# Fitting a nanobody to a lasso peptide B2 protein

How can a binder cover nonpolar side chains while satisfying the charges and backbone groups between them? This site on the lasso peptide biosynthesis B2 protein from Actinomycetes poses that problem to a nanobody.

Target: MIAVGAARLLSGLKPVKVCAVLAFLRRGARPATEGQVLDARRAIVSASLRCAGLACLQRSLAVALLCRSRGVWPTWCTGVRTSPFDAHAWVEVAGKPVGEPYPADHYRKILTVPPLSEDR

Starting nanobody: EVQLVESGGGLVQPGGSLTLSCAASGSDFSLLNLAWYRQAPGKKRELVAGITFVGYIKYMDSVKGRFTISRDNAKNSVYLQMNSLRAEDTAVYYCAAVDSKRPPTRYWGQGTLVTVSS

Predicted starting complex, target first:
């Protein structure tokens, strides 16, 4: 619930500032597993249905923030397409979009905030 | 639920300049992907320039270097600065928005006529 509120507030900032806030917040978090991200996503989607839904930007931010509150961090992503002209925000684990109907290359990534300790 | 209102169209000489404006209402503007399209008589509507909620900008090749798209989220507005106008730029220009929901909804303005003529 708080993660949804915080995500709505963050979504009002310019994308570069959103990215800076996320880069700060990921500090100290372990890389999330796919299962952890799926669990967070289910909770956010359930909560958002009661709160009139979320745009993809707000949803992706809420998932990342909820993961952070649980000590973990997914890769937060934004990307674009030009046919048709569109943009999307989502989360990944090990290069794989989680909870998305699209393959990894469906959007061209523009901004990403990965976990800091991805290797180990 | 998004309403888009264009302004700034008119008659201009070749080589001249115009600024198109589009005011949006009914949604969180900072989450919209915004674009200008144009449609000349007898042709299909085509993308002129776009600017996403993440700041990615695209121009069609024929306008690159001459047109500039920008957005002002505080004023809920998107702009198209058109410089070095040519006769082939004559068209009705439409403001468009795509929301960030999935599935997305696309919204159109009423259009504003730009005529480039001697």
């Amino acid at each position: 619930m708080i993660a949804v509120g915080a995500a709505r507030l963050l979504s009002g900032l310019k994308p570069v500032k959103v990215c800076a806030v996320l880069a700060f917040l990921r500090r100290g978090a372990r890389p999330a597993t796919e299962g952890q991200v799926l669990d967070a996503r289910r909770a956010i989607v359930s909560a958002s249905l009661r709160c009139a839904g979320l745009a993809c930007l707000q949803r992706s931010l809420a998932v990342a923030l909820l993961c952070r509150s649980r000590g973990v961090w997914p890769t937060w992503c934004t990307g674009v397409r030009t046919s048709p002209f569109d943009a999307h925000a989502w989360v990944e684990v090990a290069g794989k979009p989680v909870g998305e109907p699209y393959p990894a290359d469906h959007y061209r990534k523009i901004l990403t905030v990965p976990p800091l300790s991805e290797d180990r | 639920e998004v309403q888009l209102v264009e302004s700034g169209g008119g008659l201009v000489q070749p080589g001249g300049s115009l600024t198109l404006s589009c005011a949006a209402s009914g949604s969180d503007f900072s989450l919209l992907n915004l674009a200008w399209y144009r449609q000349a008589p007898g042709k299909k509507r085509e993308l002129v320039a776009g600017i996403t909620f993440v700041g990615y900008i695209k121009y069609m090749d024929s306008v690159k270097g001459r047109f500039t798209i920008s957005r002002d989220n505080a004023k809920n507005s998107v702009y198209l600065q058109m410089n070095s106008l040519r006769a082939e730029d004559t068209a009705v220009y439409y403001c468009a928005a795509v929301d960030s929901k999935r599935p997305p909804t696309r919204y159109w303005g009423q259009g504003t006529l730009v005529t480039v003529s001697s």

Nothing here was made or assayed; structures and outcomes alike are computed. Numbering is sequential along each chain, without an antibody scheme. Every mutation is in the binder and is judged against the working design, the best so far.

## CDR2 and its neighbors

Val54 packs against target Pro15 and Thr78. Is predicted binding lower or higher after Val54 to Phe?

Prediction: Much higher, and this becomes the working design. The ring keeps both contacts and adds target Gly79, Val80, Ala87, Ile110 and Leu111, apparently filling a nonpolar hollow that valine leaves partly empty.

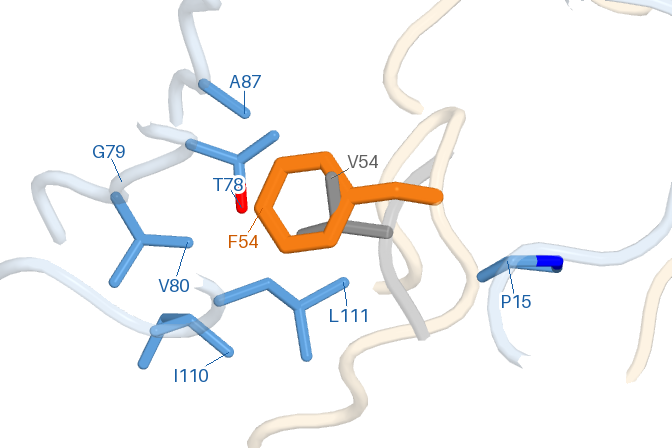
Val54 to Phe (old side chain gray, new orange), with target Pro15, Thr78, Val80 and Ile110 among the blue residues. Throughout, dashed lines are the polar contacts of just the one model drawn; only those that persist from model to model count as bonds in the text.

Asn33 hydrogen-bonds to target Asp86 and the Ala87 backbone; Asp99 has no lasting contact. Would a variant with Asn33 to His and Asp99 to Lys bind better or worse?

Prediction: Far worse. His33 keeps the backbone bond but loses target Asp86, which may matter, though the charge reversal could also contribute.

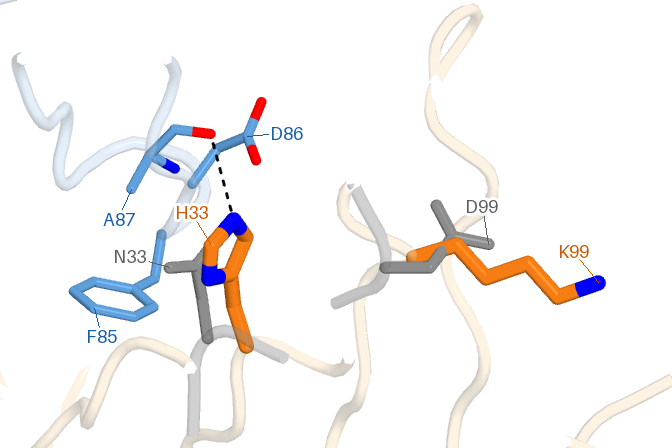
Asn33 to His and Asp99 to Lys, with target Phe85, Asp86 and Ala87.

Phe53 covers target Cys56, Leu57 and Ala87 through Ala89, while Phe54 fills the hollow. True or false: Phe53 to Ser with Phe54 to Met would favor binding.

Prediction: False; it would disfavor binding. Ser53 holds no contact, and Met54 reaches only target Pro15, Leu57, Trp76 and Thr78. Less nonpolar surface is probably buried.

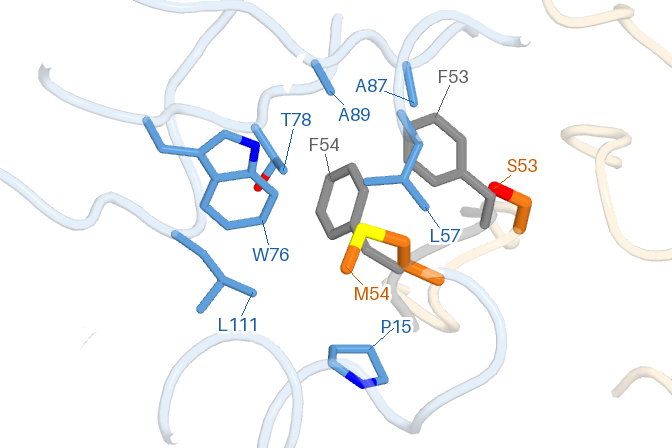
Phe53 to Ser and Phe54 to Met, with target Pro15, Leu57, Trp76 and Thr78.

Tyr56 rests on target Val80 and Ile110 and hydrogen-bonds to Arg108; binder Phe53 covers the patch around target Leu57. Is predicted binding lower or higher after Phe53 to Tyr and Tyr56 to Phe?

Prediction: Much lower. Tyr53 bonds to the target Leu57 backbone but leaves Ala87 through Ala89, and binder Phe56 loses the arginine bond. Adding one hydroxyl or removing the other could be responsible.

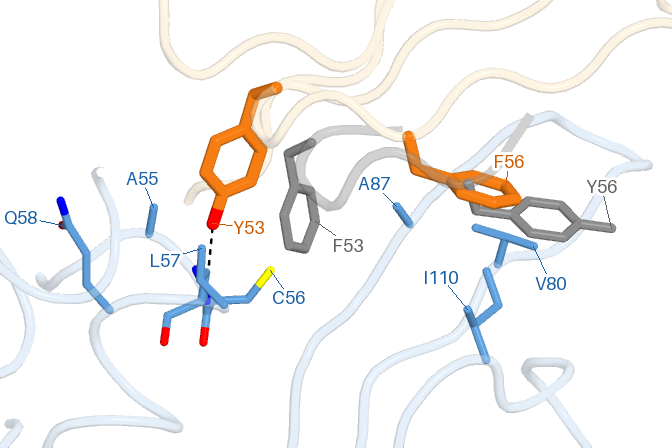
Phe53 to Tyr and Tyr56 to Phe, with target Ala55, Leu57, Val80 and Ile110.

In the working design, Gly55 only grazes target Pro15, as Arg102 does target His88. Would Gly55 to Asp with Arg102 to Gly bind better or worse?

Prediction: Better, and both mutations carry forward. Asp55 packs against target Pro15, Gly102 brushes target Leu54, and binder Val98 meets target Asp86. The added packing may help, but neither mutation is tested alone.

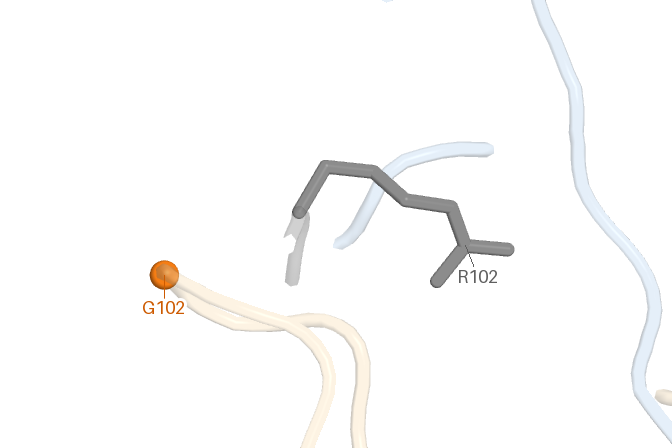
Arg102 to Gly, with the old binder overlaid on the new pose and no target residue near enough to draw.

Leu31 touches target Ala55 and Gln58, beside the patch under binder Phe53. True or false: Leu31 to Glu with Phe53 to Pro would favor binding.

Prediction: False; it would strongly disfavor binding. No reliable bound arrangement emerges, so contacts cannot explain the result. Losing two large nonpolar side chains is a plausible cause.

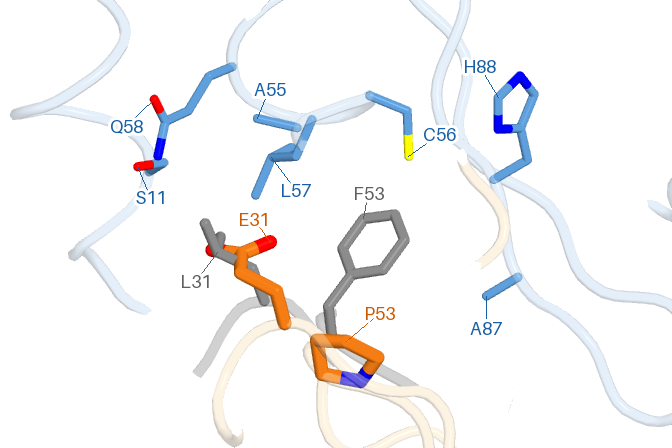
Leu31 to Glu and Phe53 to Pro, with target Ala55, Leu57, Gln58 and His88.

## Around target Phe85 and the adjoining strands

Lys58 lies against target Thr82. Is predicted binding lower or higher after Lys58 to Leu?

Prediction: Neither; essentially the same, so lysine stays. Leu58 adds target Phe85 while binder Phe54 loses target Val80, perhaps an even trade.

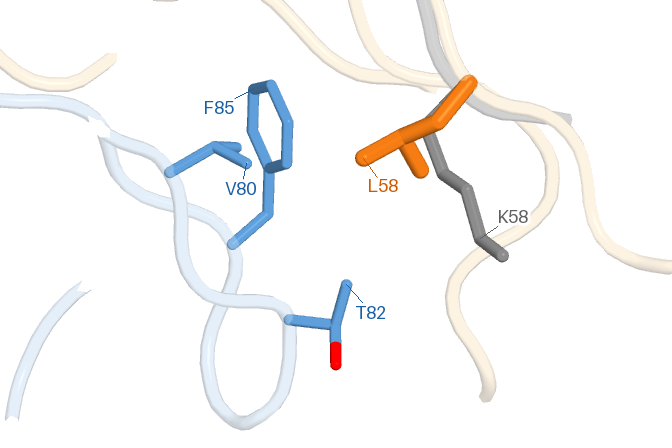
Lys58 to Leu, with target Val80, Thr82 and Phe85.

Phe53 spans target Cys56, Leu57, Ala87, His88 and Ala89. Would the Phe53 to Met variant bind better or worse?

Prediction: Worse than the working design. Methionine misses both alanines. This single mutation suggests that the patch needs a broad ring as well as nonpolar character.

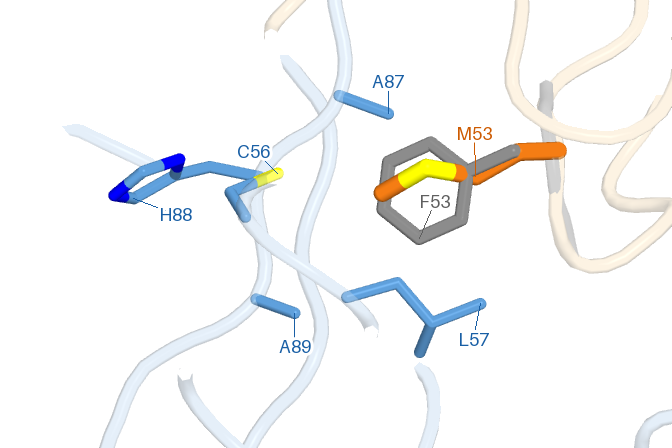
Phe53 to Met, with target Cys56, Leu57 and Ala87 through Ala89.

Gly50 skims target Phe85, and Tyr56 covers target Val80 and Ile110. True or false: Gly50 to Ile with Tyr56 to Asp would favor binding.

Prediction: False; it would greatly weaken binding. The modelled complex is too uncertain to read contacts from, although a carboxylate should suit that nonpolar surface poorly.

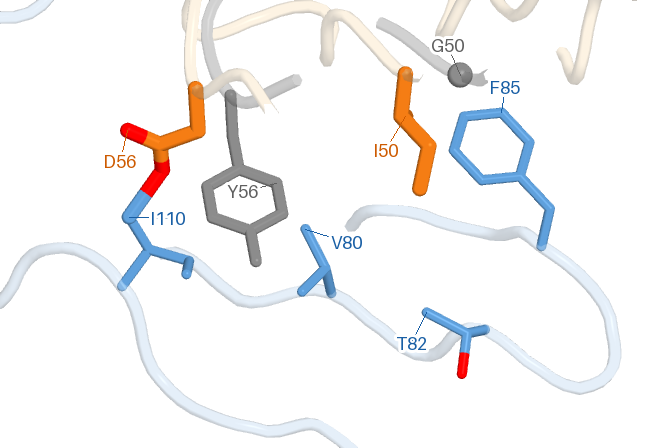
Gly50 to Ile and Tyr56 to Asp, with target Val80, Phe85 and Ile110.

Ala35 and Gly50 both just reach target Phe85. Is predicted binding lower or higher after Ala35 to Met and Gly50 to Phe?

Prediction: Lower. Met35 adds little. Phe50 meets target Phe85 and Asp86, but binder Tyr37, Thr52 and Lys58 each lose a contact, suggesting that the extra bulk displaces neighbors.

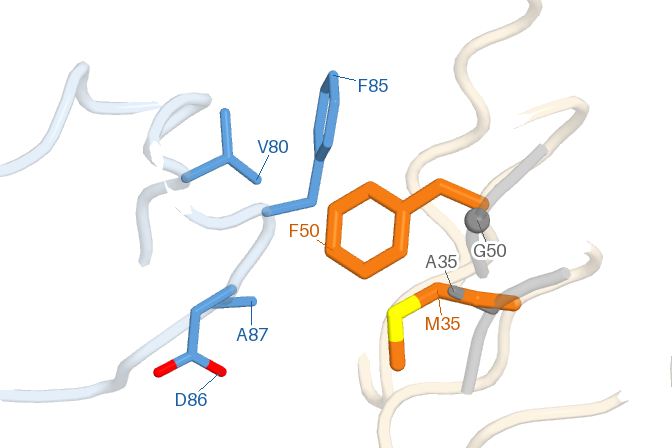
Ala35 to Met and Gly50 to Phe, with target Phe85 and Asp86.

Phe54 occupies the hollow, while Arg106 touches target Pro84 and bonds to the Phe85 backbone. Would Phe54 to Leu with Arg106 to Gln bind better or worse?

Prediction: Worse. Leu54 contacts only target Leu57, Thr78 and Ala87, and binder Gln106 loses the backbone bond. Both replacements may be too short.

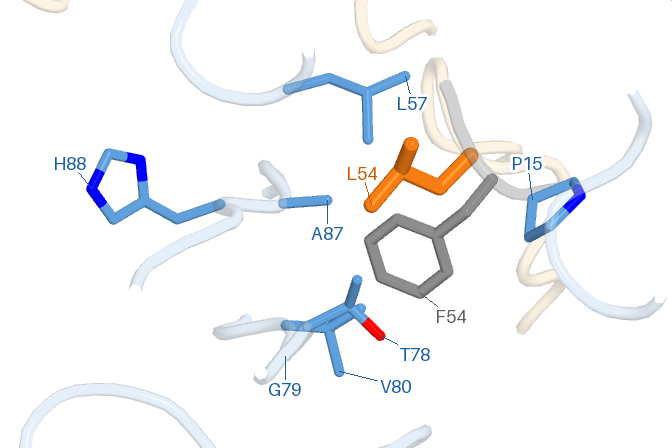
Phe54 to Leu, with target Pro15, Leu57, Thr78 and Ala87.

Val98 sits against target Asp86, and Arg106 holds target Pro84 and Phe85. True or false: Val98 to Ser with Arg106 to Asp would favor binding.

Prediction: False; it would disfavor binding. Ser98 gains a hydrogen bond to target Asp86, but Asp106 loses the backbone bond and hardly reaches target Pro84. That loss may outweigh the gain.

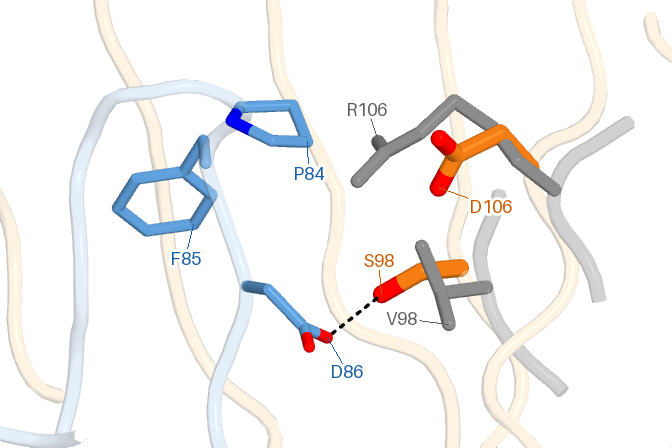
Val98 to Ser and Arg106 to Asp, with target Pro84, Phe85 and Asp86.

Tyr56 lies across target Val80 and Ile110, and Gly102 brushes target Leu54. Is predicted binding lower or higher after Tyr56 to Ile and Gly102 to Phe?

Prediction: Much lower. Ile56 keeps only target Ile110, and Phe102 merely grazes target Arg59. Binder residues 53 to 55 each shed a contact, suggesting a less well seated CDR2.

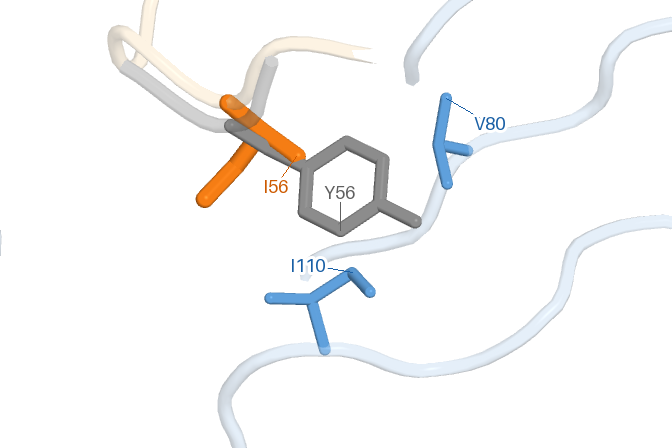
Tyr56 to Ile, with target Val80 and Ile110.

Thr52 contacts target Phe85 and Ala87; Tyr56 contacts target Val80 and Ile110. Would Thr52 to Val with Tyr56 to Glu bind better or worse?

Prediction: Worse. Val52 keeps threonine's contacts, whereas Glu56 loses target Val80. Trading a ring for a charge is the likelier cause, though it is not isolated.

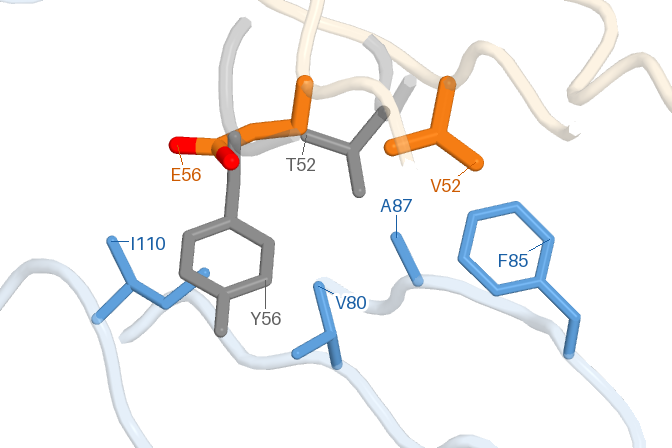
Thr52 to Val and Tyr56 to Glu, with target Val80, Phe85, Ala87 and Ile110.

## CDR3 and the surface around target Ala55 and Asp86

Gly50 skims target Phe85, and Lys101 lies along target Gly53 and Leu54. True or false: Gly50 to Ile with Lys101 to Val would favor binding.

Prediction: False; binding would be about the same, and neither is kept. Ile50 meets target Phe85 and Val101 meets target Ala55, but binder Tyr37 and Leu47 lose that phenylalanine. Ile50 seems tolerable, which points to Asp56 as the problem in their earlier pairing.

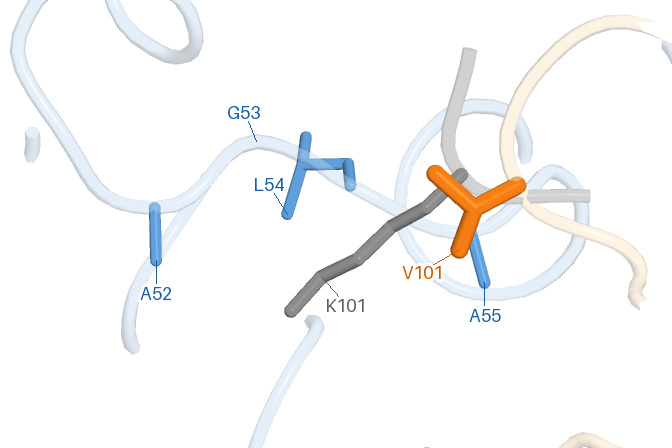
Lys101 to Val, with target Ala52 through Ala55.

Asn33 bonds to target Asp86 and the Ala87 backbone, and Ser100 to the target Cys56 backbone. Is predicted binding lower or higher after Asn33 to Ser and Ser100 to Tyr?

Prediction: Higher, and both join the working design. Tyr100 packs against target Ala55, Cys56 and Ala87 and takes over both of asparagine's hydrogen bonds. Ser33, now scarcely in contact, may leave room for the ring.

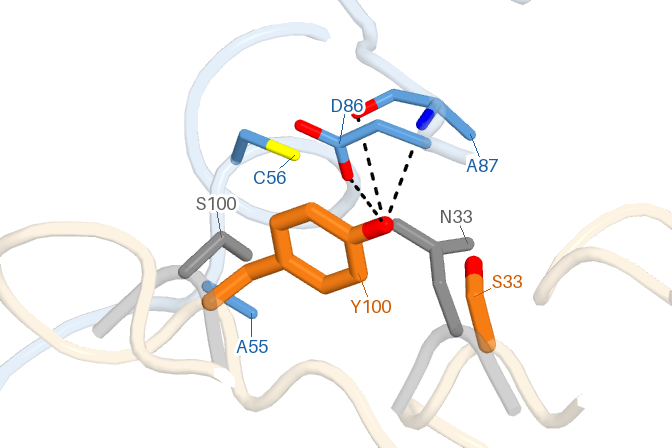
Asn33 to Ser and Ser100 to Tyr, with target Ala55, Cys56, Asp86 and Ala87.

Leu31 touches target Ala55 and Gln58, while Tyr100 bridges from target Ala55 to Asp86. Would Leu31 to Ile with Tyr100 to Ser bind better or worse?

Prediction: Worse. Ile31 loses target Gln58, and Ser100 makes only a backbone bond to target Cys56. With binder Asn33 already gone, the bonds to target Asp86 and Ala87 probably go unreplaced.

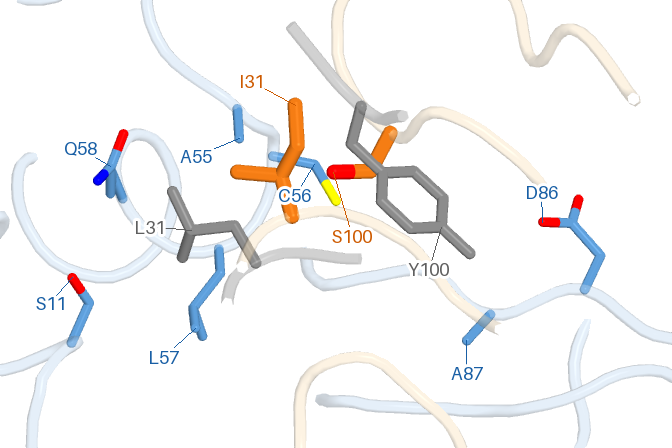
Leu31 to Ile and Tyr100 to Ser, with target Ala55, Cys56, Gln58 and Asp86.

Tyr56 covers target Val80 and Ile110 and bonds to Arg108; binder Val98 lightly touches target Phe85 and Asp86. True or false: Tyr56 to Phe with Val98 to Arg would favor binding.

Prediction: False; it would strongly disfavor binding. Arg98 forms a salt bridge with target Asp86, but Phe56 loses the hydrogen bond, and binder Phe54 and Tyr100 each lose a contact. The missing hydroxyl or the cost of accommodating arginine may be responsible.

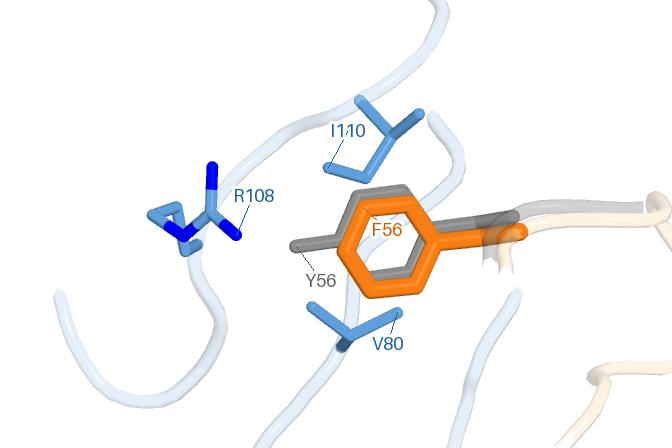
Tyr56 to Phe, with target Val80, Arg108 and Ile110.

## The whole interface

The best design carries Asn33 to Ser, Val54 to Phe, Gly55 to Asp, Ser100 to Tyr and Arg102 to Gly, and is predicted to bind far better than the start.

Final nanobody: EVQLVESGGGLVQPGGSLTLSCAASGSDFSLLSLAWYRQAPGKKRELVAGITFFDYIKYMDSVKGRFTISRDNAKNSVYLQMNSLRAEDTAVYYCAAVDYKGPPTRYWGQGTLVTVSS

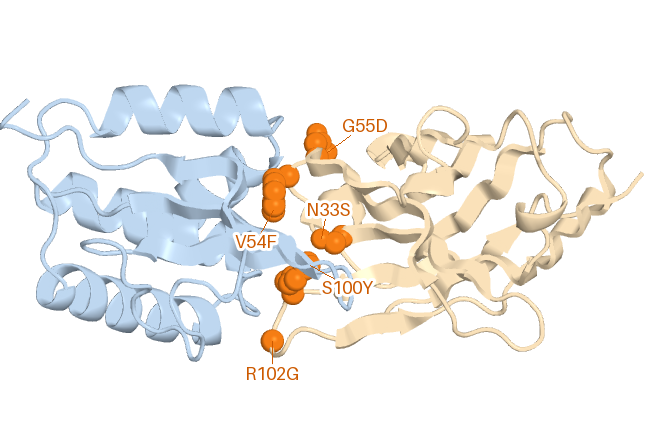
The final complex, with the target pale blue, the binder pale orange and side chains differing from the start as orange spheres.

The predictions favor an aromatic CDR2. Phe54, in the hollow by target Thr78 and Ile110, and Phe53, across target Leu57 and Ala87, each have support from a single mutation. Tyr56 adds packing and can bond to target Arg108; every variant replacing it fares worse, though each carries a second mutation.

Around that core, they favor Tyr100 paired with a small Ser33 to satisfy target Asp86 and Ala87, and binder Asp55 paired with Gly102. Nonpolar Leu31 and the long hydrogen-bond donor Arg106 appear worth keeping, while binder positions 58 and 101 seem more tolerant. The predictions argue against smaller or charged replacements for the CDR2 rings, added bulk at both 35 and 50, and new polar contacts that come at the expense of established ones.